# A nanobody against a Clostridium botulinum MSP domain

The target is an MSP domain-containing protein from Clostridium botulinum, and the sequence shown may be just one of its domains. Its binding site lies mainly on strands, with an adjoining loop, and mixes hydrophobic and polar side chains.

Target sequence: MLTNVKCCCIKTMCPICAWGGNNLDPNPQLYLQITNSTNASIYFIIQYSLVKGTVTKKSPTFGYNKTERLIIPPRAQNVCYNVLTTSTIHSMLICHDSLLTPSRVCLRVIQTPDGLTCVPMMC

Starting nanobody: DVQLVESGGGLVQAGGSLGLSCAASGTLYHVFLTGWYRQAPGKQREMVATSILGVDINYADSAKGRFTISRDNAKNTVYLQMNSLKPEDTAVYYCNYRSSYRSRRQRSYWGQGTQVTVSS

The two are predicted to dock like this:
Amino acid sequence: MLTNVKCCCIKTMCPICAWGGNNLDPNPQLYLQITNSTNASIYFIIQYSLVKGTVTKKSPTFGYNKTERLIIPPRAQNVCYNVLTTSTIHSMLICHDSLLTPSRVCLRVIQTPDGLTCVPMMC
Amino acid sequence: DVQLVESGGGLVQAGGSLGLSCAASGTLYHVFLTGWYRQAPGKQREMVATSILGVDINYADSAKGRFTISRDNAKNTVYLQMNSLKPEDTAVYYCNYRSSYRSRRQRSYWGQGTQVTVSS
């Protein structure tokens, strides 16, 4: 039953009822986060439009068992991302997609017999 | 099918400038890399400039400071501005696009080339 949450409750167990915690996050941070589960060096790029123009952001290059995150503004339009490796020119693009709406997207890059790929993961 | 067409080549004196352009005919999927390569007679084709989504830009040492790669996203056209040209820049220049082809595959497209000749 999730339609009625009374959060005037124990001070450390209900963040909604805490002072200033009646909203968990009224403007939740949206982002693309990628964890590298491979021995390849990877990075990713997000591109989107705002009223004043197109924005492009690039992550640092990161290696095995590292995680990087780029913030997506909630009013961004035409959000797309590209995940790339620096380890080969023949298979540089690991995955790409566009988002219907700005959202939280969490991916893990893994090695498969067919090469590197992105799989969804919990944020 | 997709074909790339380079233009802007020609004969120019040393110290001069040329602007190359490369336009695609046909429908491209997602283009993530654009580049310019060149091949002089008897030599291997070599990278001159590459751009990944306009943010990861690399130049050959021989081109740094003199050449500039750029892209008009609306026209899906790539440019190479070449300044301070030297006779050593004489070559056939090729543009290169790399795009996703299917869900997990990538495909390279190459133009037919445009001749650049730099005289003394």

All structures and binding effects here are computed, and none has been tested experimentally. Residues are numbered sequentially along each chain, not by an antibody scheme. Each design alters the nanobody's running best, initially the starting sequence, and is compared with it.

## Design 1: Leu33Phe + Ile52Leu

What happens with an aromatic ring in CDR1 and a differently branched side chain in CDR2?

Result: Predicted binding is about the same. Both original residues rest against the target's Met92. Phe33 meets target His90 instead, while Leu52 keeps target Leu84 and picks up Ser91. The contacts seem rearranged without net benefit, and neither change is kept.

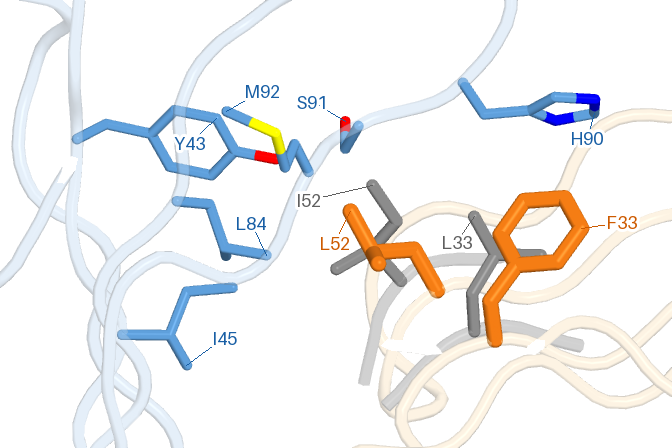
Leu33Phe + Ile52Leu near target Leu84, His90, Ser91 and Met92, with old side chains gray, new ones orange and target residues blue. In every panel, a dashed line is a polar contact in that particular model; some don't hold up in repeat predictions, and the text doesn't count them.

## Design 2: Arg104Tyr

How does tyrosine compare with arginine at this CDR3 position?

Result: The predicted effect is neutral. Arg104 hydrogen-bonds to the target's Thr112 and lies against Thr117, whereas tyrosine finds no lasting partner. Those contacts appear dispensable, though the running best retains arginine.

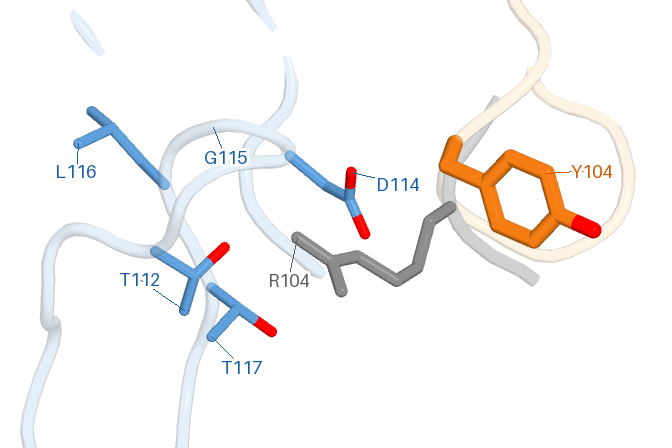
Arg104Tyr with target Thr112, Asp114 and Thr117.

## Design 3: Ser100Met + Gln106Asn

What comes of lengthening one CDR3 side chain and shortening another?

Result: Predicted binding is stronger, and both changes carry forward. Ser100 offers a hydrogen bond to the target's His96, while methionine stretches along the strand from Leu93 to His96. Asn106 preserves one of glutamine's two hydrogen bonds to the target backbone, at Leu93, and nestles against Met92 and Leu93. Methionine's broad nonpolar contact is a plausible cause, but this pair cannot separate the two changes.

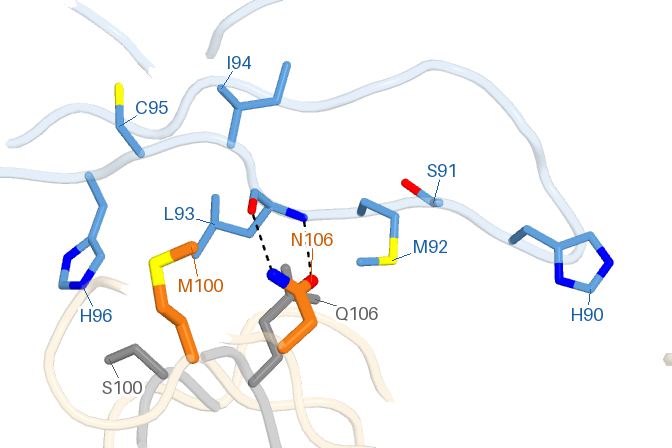
Ser100Met + Gln106Asn along target His90 to His96.

## Design 4: Val55Glu

What does a negative charge do at position 55 in CDR2?

Result: This design scores below the running best and is set aside. Valine touches the target's Ile45 and Thr56. Glutamate leaves Ile45 and lies against Thr56 and Lys58, with no salt bridge to the lysine. A charged group may be poorly compensated beside this partly hydrophobic surface.

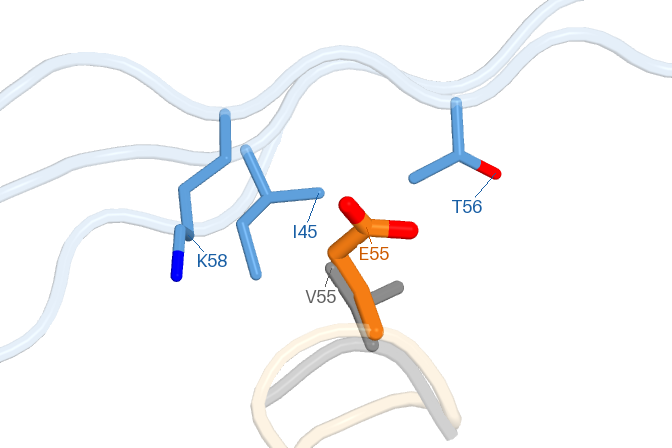
Val55Glu with target Ile45, Thr56 and Lys58.

## Design 5: Arg98Val + Asn106Glu

How does CDR3 respond to losing a positive charge and gaining a negative one?

Result: The predicted effect is negative, so both changes are dropped. Valine cannot replace arginine's hydrogen bonds to the target backbone at Ile89 and Ser91, although Glu106 bonds to the backbone at Met92 and Leu93. The nanobody shifts, and its Met100 loses target Ile94. Either change could be responsible.

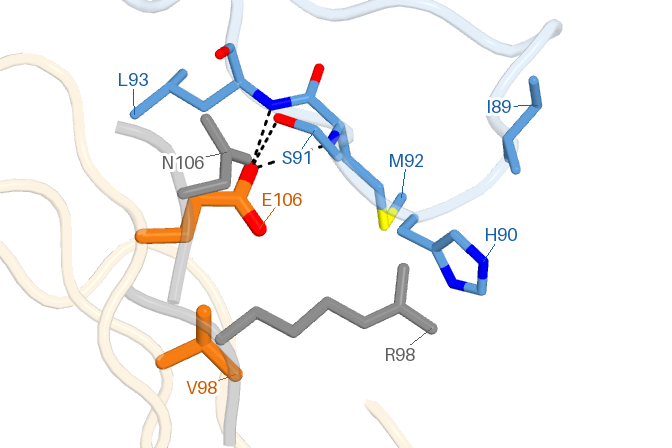
Arg98Val + Asn106Glu beside target Ile89 to Leu93.

## Design 6: Val55Ala

What if position 55 is trimmed to a methyl group?

Result: The design scores above the running best and replaces it. Alanine still reaches the target's Ile45 but gives up Thr56, and the backbone of nanobody Leu53 gains a hydrogen bond to target Gln47. The smaller side chain may let CDR2 settle into a better fit.

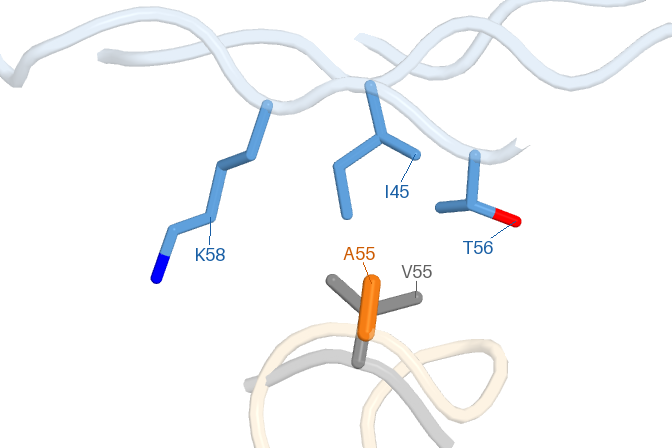
Val55Ala with target Ile45, Thr56 and Lys58.

## Design 7: Arg98Asn

What follows from a shorter, uncharged polar residue at CDR3 position 98?

Result: Predicted binding is essentially unchanged, and arginine stays. It leans on the target's His90 and hydrogen-bonds to the Ser91 backbone, while asparagine makes no persistent contact. Losing these interactions therefore seems insufficient to explain design 5.

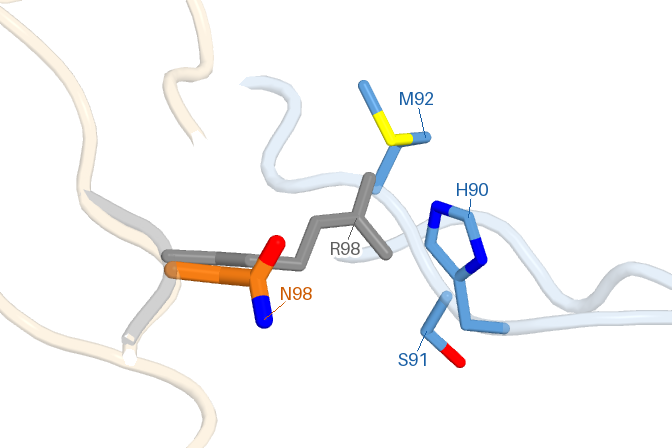
Arg98Asn with target His90, Ser91 and Met92.

## Design 8: Asp56Ala + Arg104Tyr

How does alanine in CDR2 combine with tyrosine in CDR3?

Result: Predicted binding is much weaker, and the pair is discarded. Beforehand, Asp56 hydrogen-bonds to the target's Tyr43 and Arg104 only grazes Asp114. Afterwards, the nanobody cannot be placed reliably, so its contacts are unknown. Arg104Tyr was neutral in an earlier background, which casts suspicion on Asp56Ala without proving it responsible.

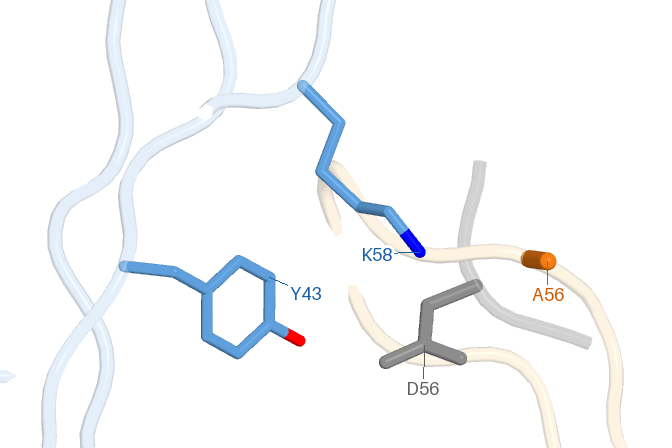
Asp56Ala near target Tyr43 and Lys58, with the variant laid onto the earlier design's pose.

## Design 9: Ala55Val + Arg104Ala

What happens when valine returns to CDR2 and position 104 shrinks?

Result: The predicted effect is negative, and neither change survives. Ala104 loses only a faint contact with the target's Asp114. Val55 touches target Thr56 and Lys58 as well as Ile45, but the bond from the nanobody's Leu53 backbone to target Gln47 disappears. This mirrors design 6 and suggests that extra bulk at 55 costs more than its contacts provide, though Arg104Ala may contribute.

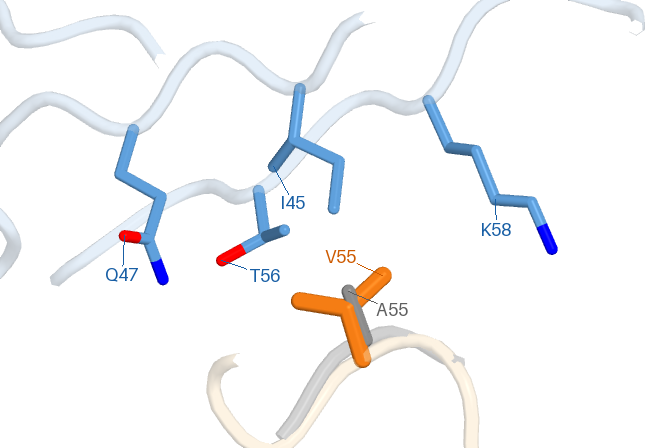
Ala55Val near target Ile45, Gln47, Thr56 and Lys58, with the old binder laid onto the new pose.

## Design 10: His30Asn + Met100Ser

What do smaller polar residues in CDR1 and CDR3 do together?

Result: This design scores far below the running best, which stands. His30 hydrogen-bonds to the target's Asn82 and rests on His96, whereas asparagine merely brushes the surface. Ser100 trades methionine's packing for hydrogen bonds to target His96 and Ser98. The pose moves, drawing nanobody Phe32 away from target Leu84 and Met92. Two neighboring supports may have been removed at once.

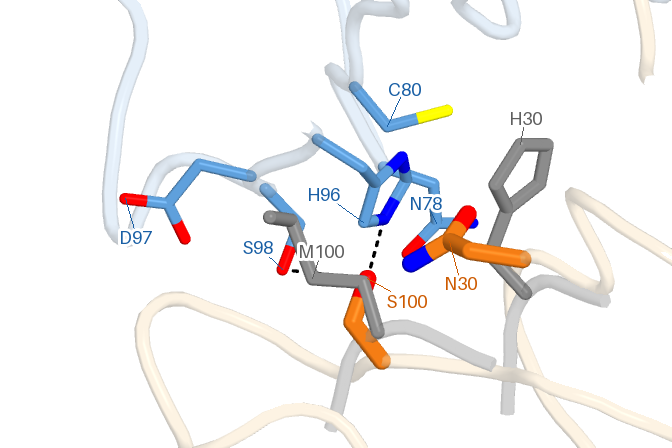
His30Asn + Met100Ser near target Asn78, His96 and Ser98, with the old binder laid onto the new pose.

## Design 11: Leu33Glu + Asp56Leu

What if CDR1 gains an acid while CDR2 exchanges one for leucine?

Result: Predicted binding is stronger, making this the running best. Position 33 only skims the target's Ser91, before and after. Leu56 replaces aspartate's hydrogen bond to target Tyr43 with packing against Tyr43 and Lys58, while nanobody residues 32, 52 and 55 each lose a hydrophobic contact. An aromatic ring and lysine's hydrocarbon stem could suit leucine well, although Glu33 may share the credit.

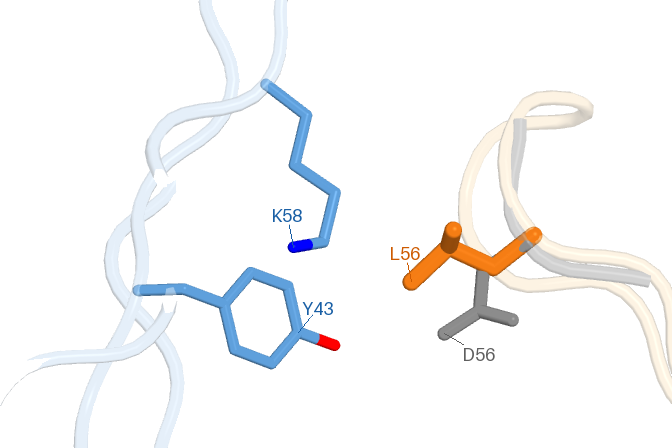
Asp56Leu near target Tyr43 and Lys58, with the old binder laid onto the new pose.

## Design 12: Met100Ser

What does serine do at position 100 on its own?

Result: Predicted binding is weaker, so methionine remains. Its contact along the target's Leu93 to His96 dwindles to light touches at either end. This single change supports a real role for methionine in the modeled gain of design 3.

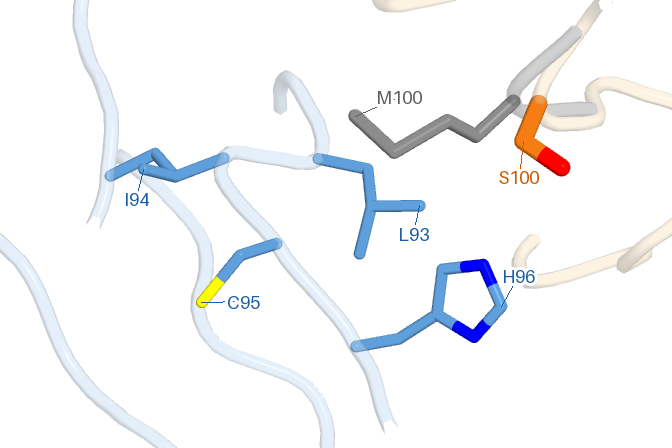
Met100Ser along target Leu93 to His96.

## Design 13: Thr27Ser + Ile52Leu

How do conservative swaps in CDR1 and CDR2 fare?

Result: The design scores level with the running best and is not adopted. Neither residue at 27 holds on to the target, and both at 52 only brush the area around target Tyr43 and Leu84. Elsewhere, nanobody Tyr29 and Ala55 gain contacts while Leu56 and Met100 lose some, which may balance out.

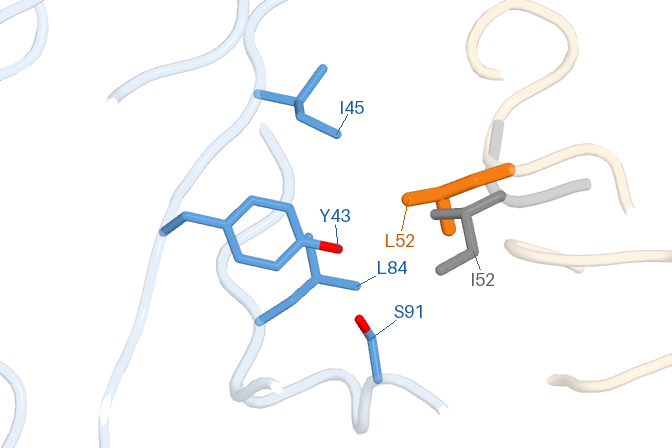
Ile52Leu with target Tyr43, Ile45, Leu84 and Ser91.

## Design 14: Thr27Arg

What does a long, positive side chain do at CDR1 position 27?

Result: The predicted effect is negligible, and threonine stays. Like threonine, arginine forms no stable contact with the target, so this position probably lies outside the working interface.

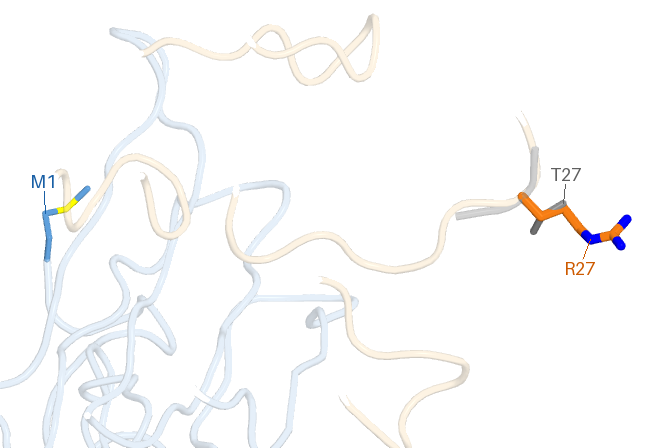
Thr27Arg with target Met1.

## Design 15: Phe32Asn + Met100Tyr

What happens when CDR1 gives up an aromatic ring and CDR3 acquires one?

Result: Predicted binding is far weaker, and the changes are rejected. Phe32 covers the target's Leu84 and Leu93, and Met100 runs from target Leu93 to His96, but the variant yields no dependable binding pose. Asparagine may be too small and polar for the leucines, or tyrosine too bulky for the strand; the pair cannot tell us which.

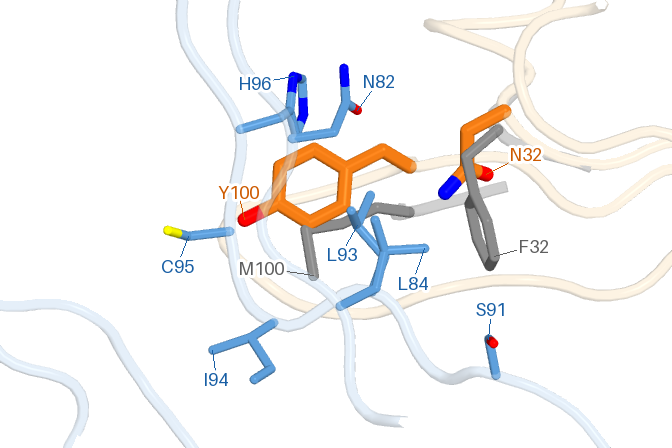
Phe32Asn + Met100Tyr near target Leu84 and Leu93 to His96, with the variant laid onto the earlier design's pose.

## What this target wants from a binder

Design 11 is the best overall, carrying Leu33Glu + Val55Ala + Asp56Leu + Ser100Met + Gln106Asn. Its predicted binding is much stronger than the starting nanobody's, and its interface is modeled with confidence.

Final nanobody: DVQLVESGGGLVQAGGSLGLSCAASGTLYHVFETGWYRQAPGKQREMVATSILGALINYADSAKGRFTISRDNAKNTVYLQMNSLKPEDTAVYYCNYRSMYRSRRNRSYWGQGTQVTVSS

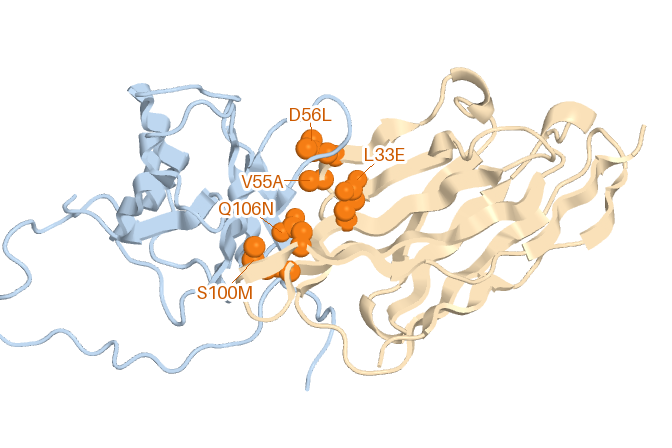
The final complex, with the target pale blue, the nanobody pale orange and side chains that differ from the start as orange spheres.

The predictions favor nonpolar coverage of the target's strands. The clearest case is a long, flexible methionine at nanobody position 100, lying along target Leu93 to His96. The best design also places Phe32 on target Leu84 and Leu93, Leu53 on Ile45 and Asn82, and Leu56 on Tyr43 and Lys58. At position 55, a small alanine is preferred, apparently allowing the Leu53 backbone to bond to target Gln47.

Polar contacts frame this core: nanobody His30 bonds to target Asn82, and Asn106 to the backbone of target Leu93. Neither position was changed alone, so their contributions are uncertain. Nanobody positions 27, 52, 98 and 104 tolerate at least one substitution, even though Arg98 makes visible hydrogen bonds.

The predictions argue against valine or glutamate at 55 and serine at 100. They also counsel caution with alanine at 56, asparagine at 30 or 32 and tyrosine at 100, each seen only in a pair with a large predicted loss.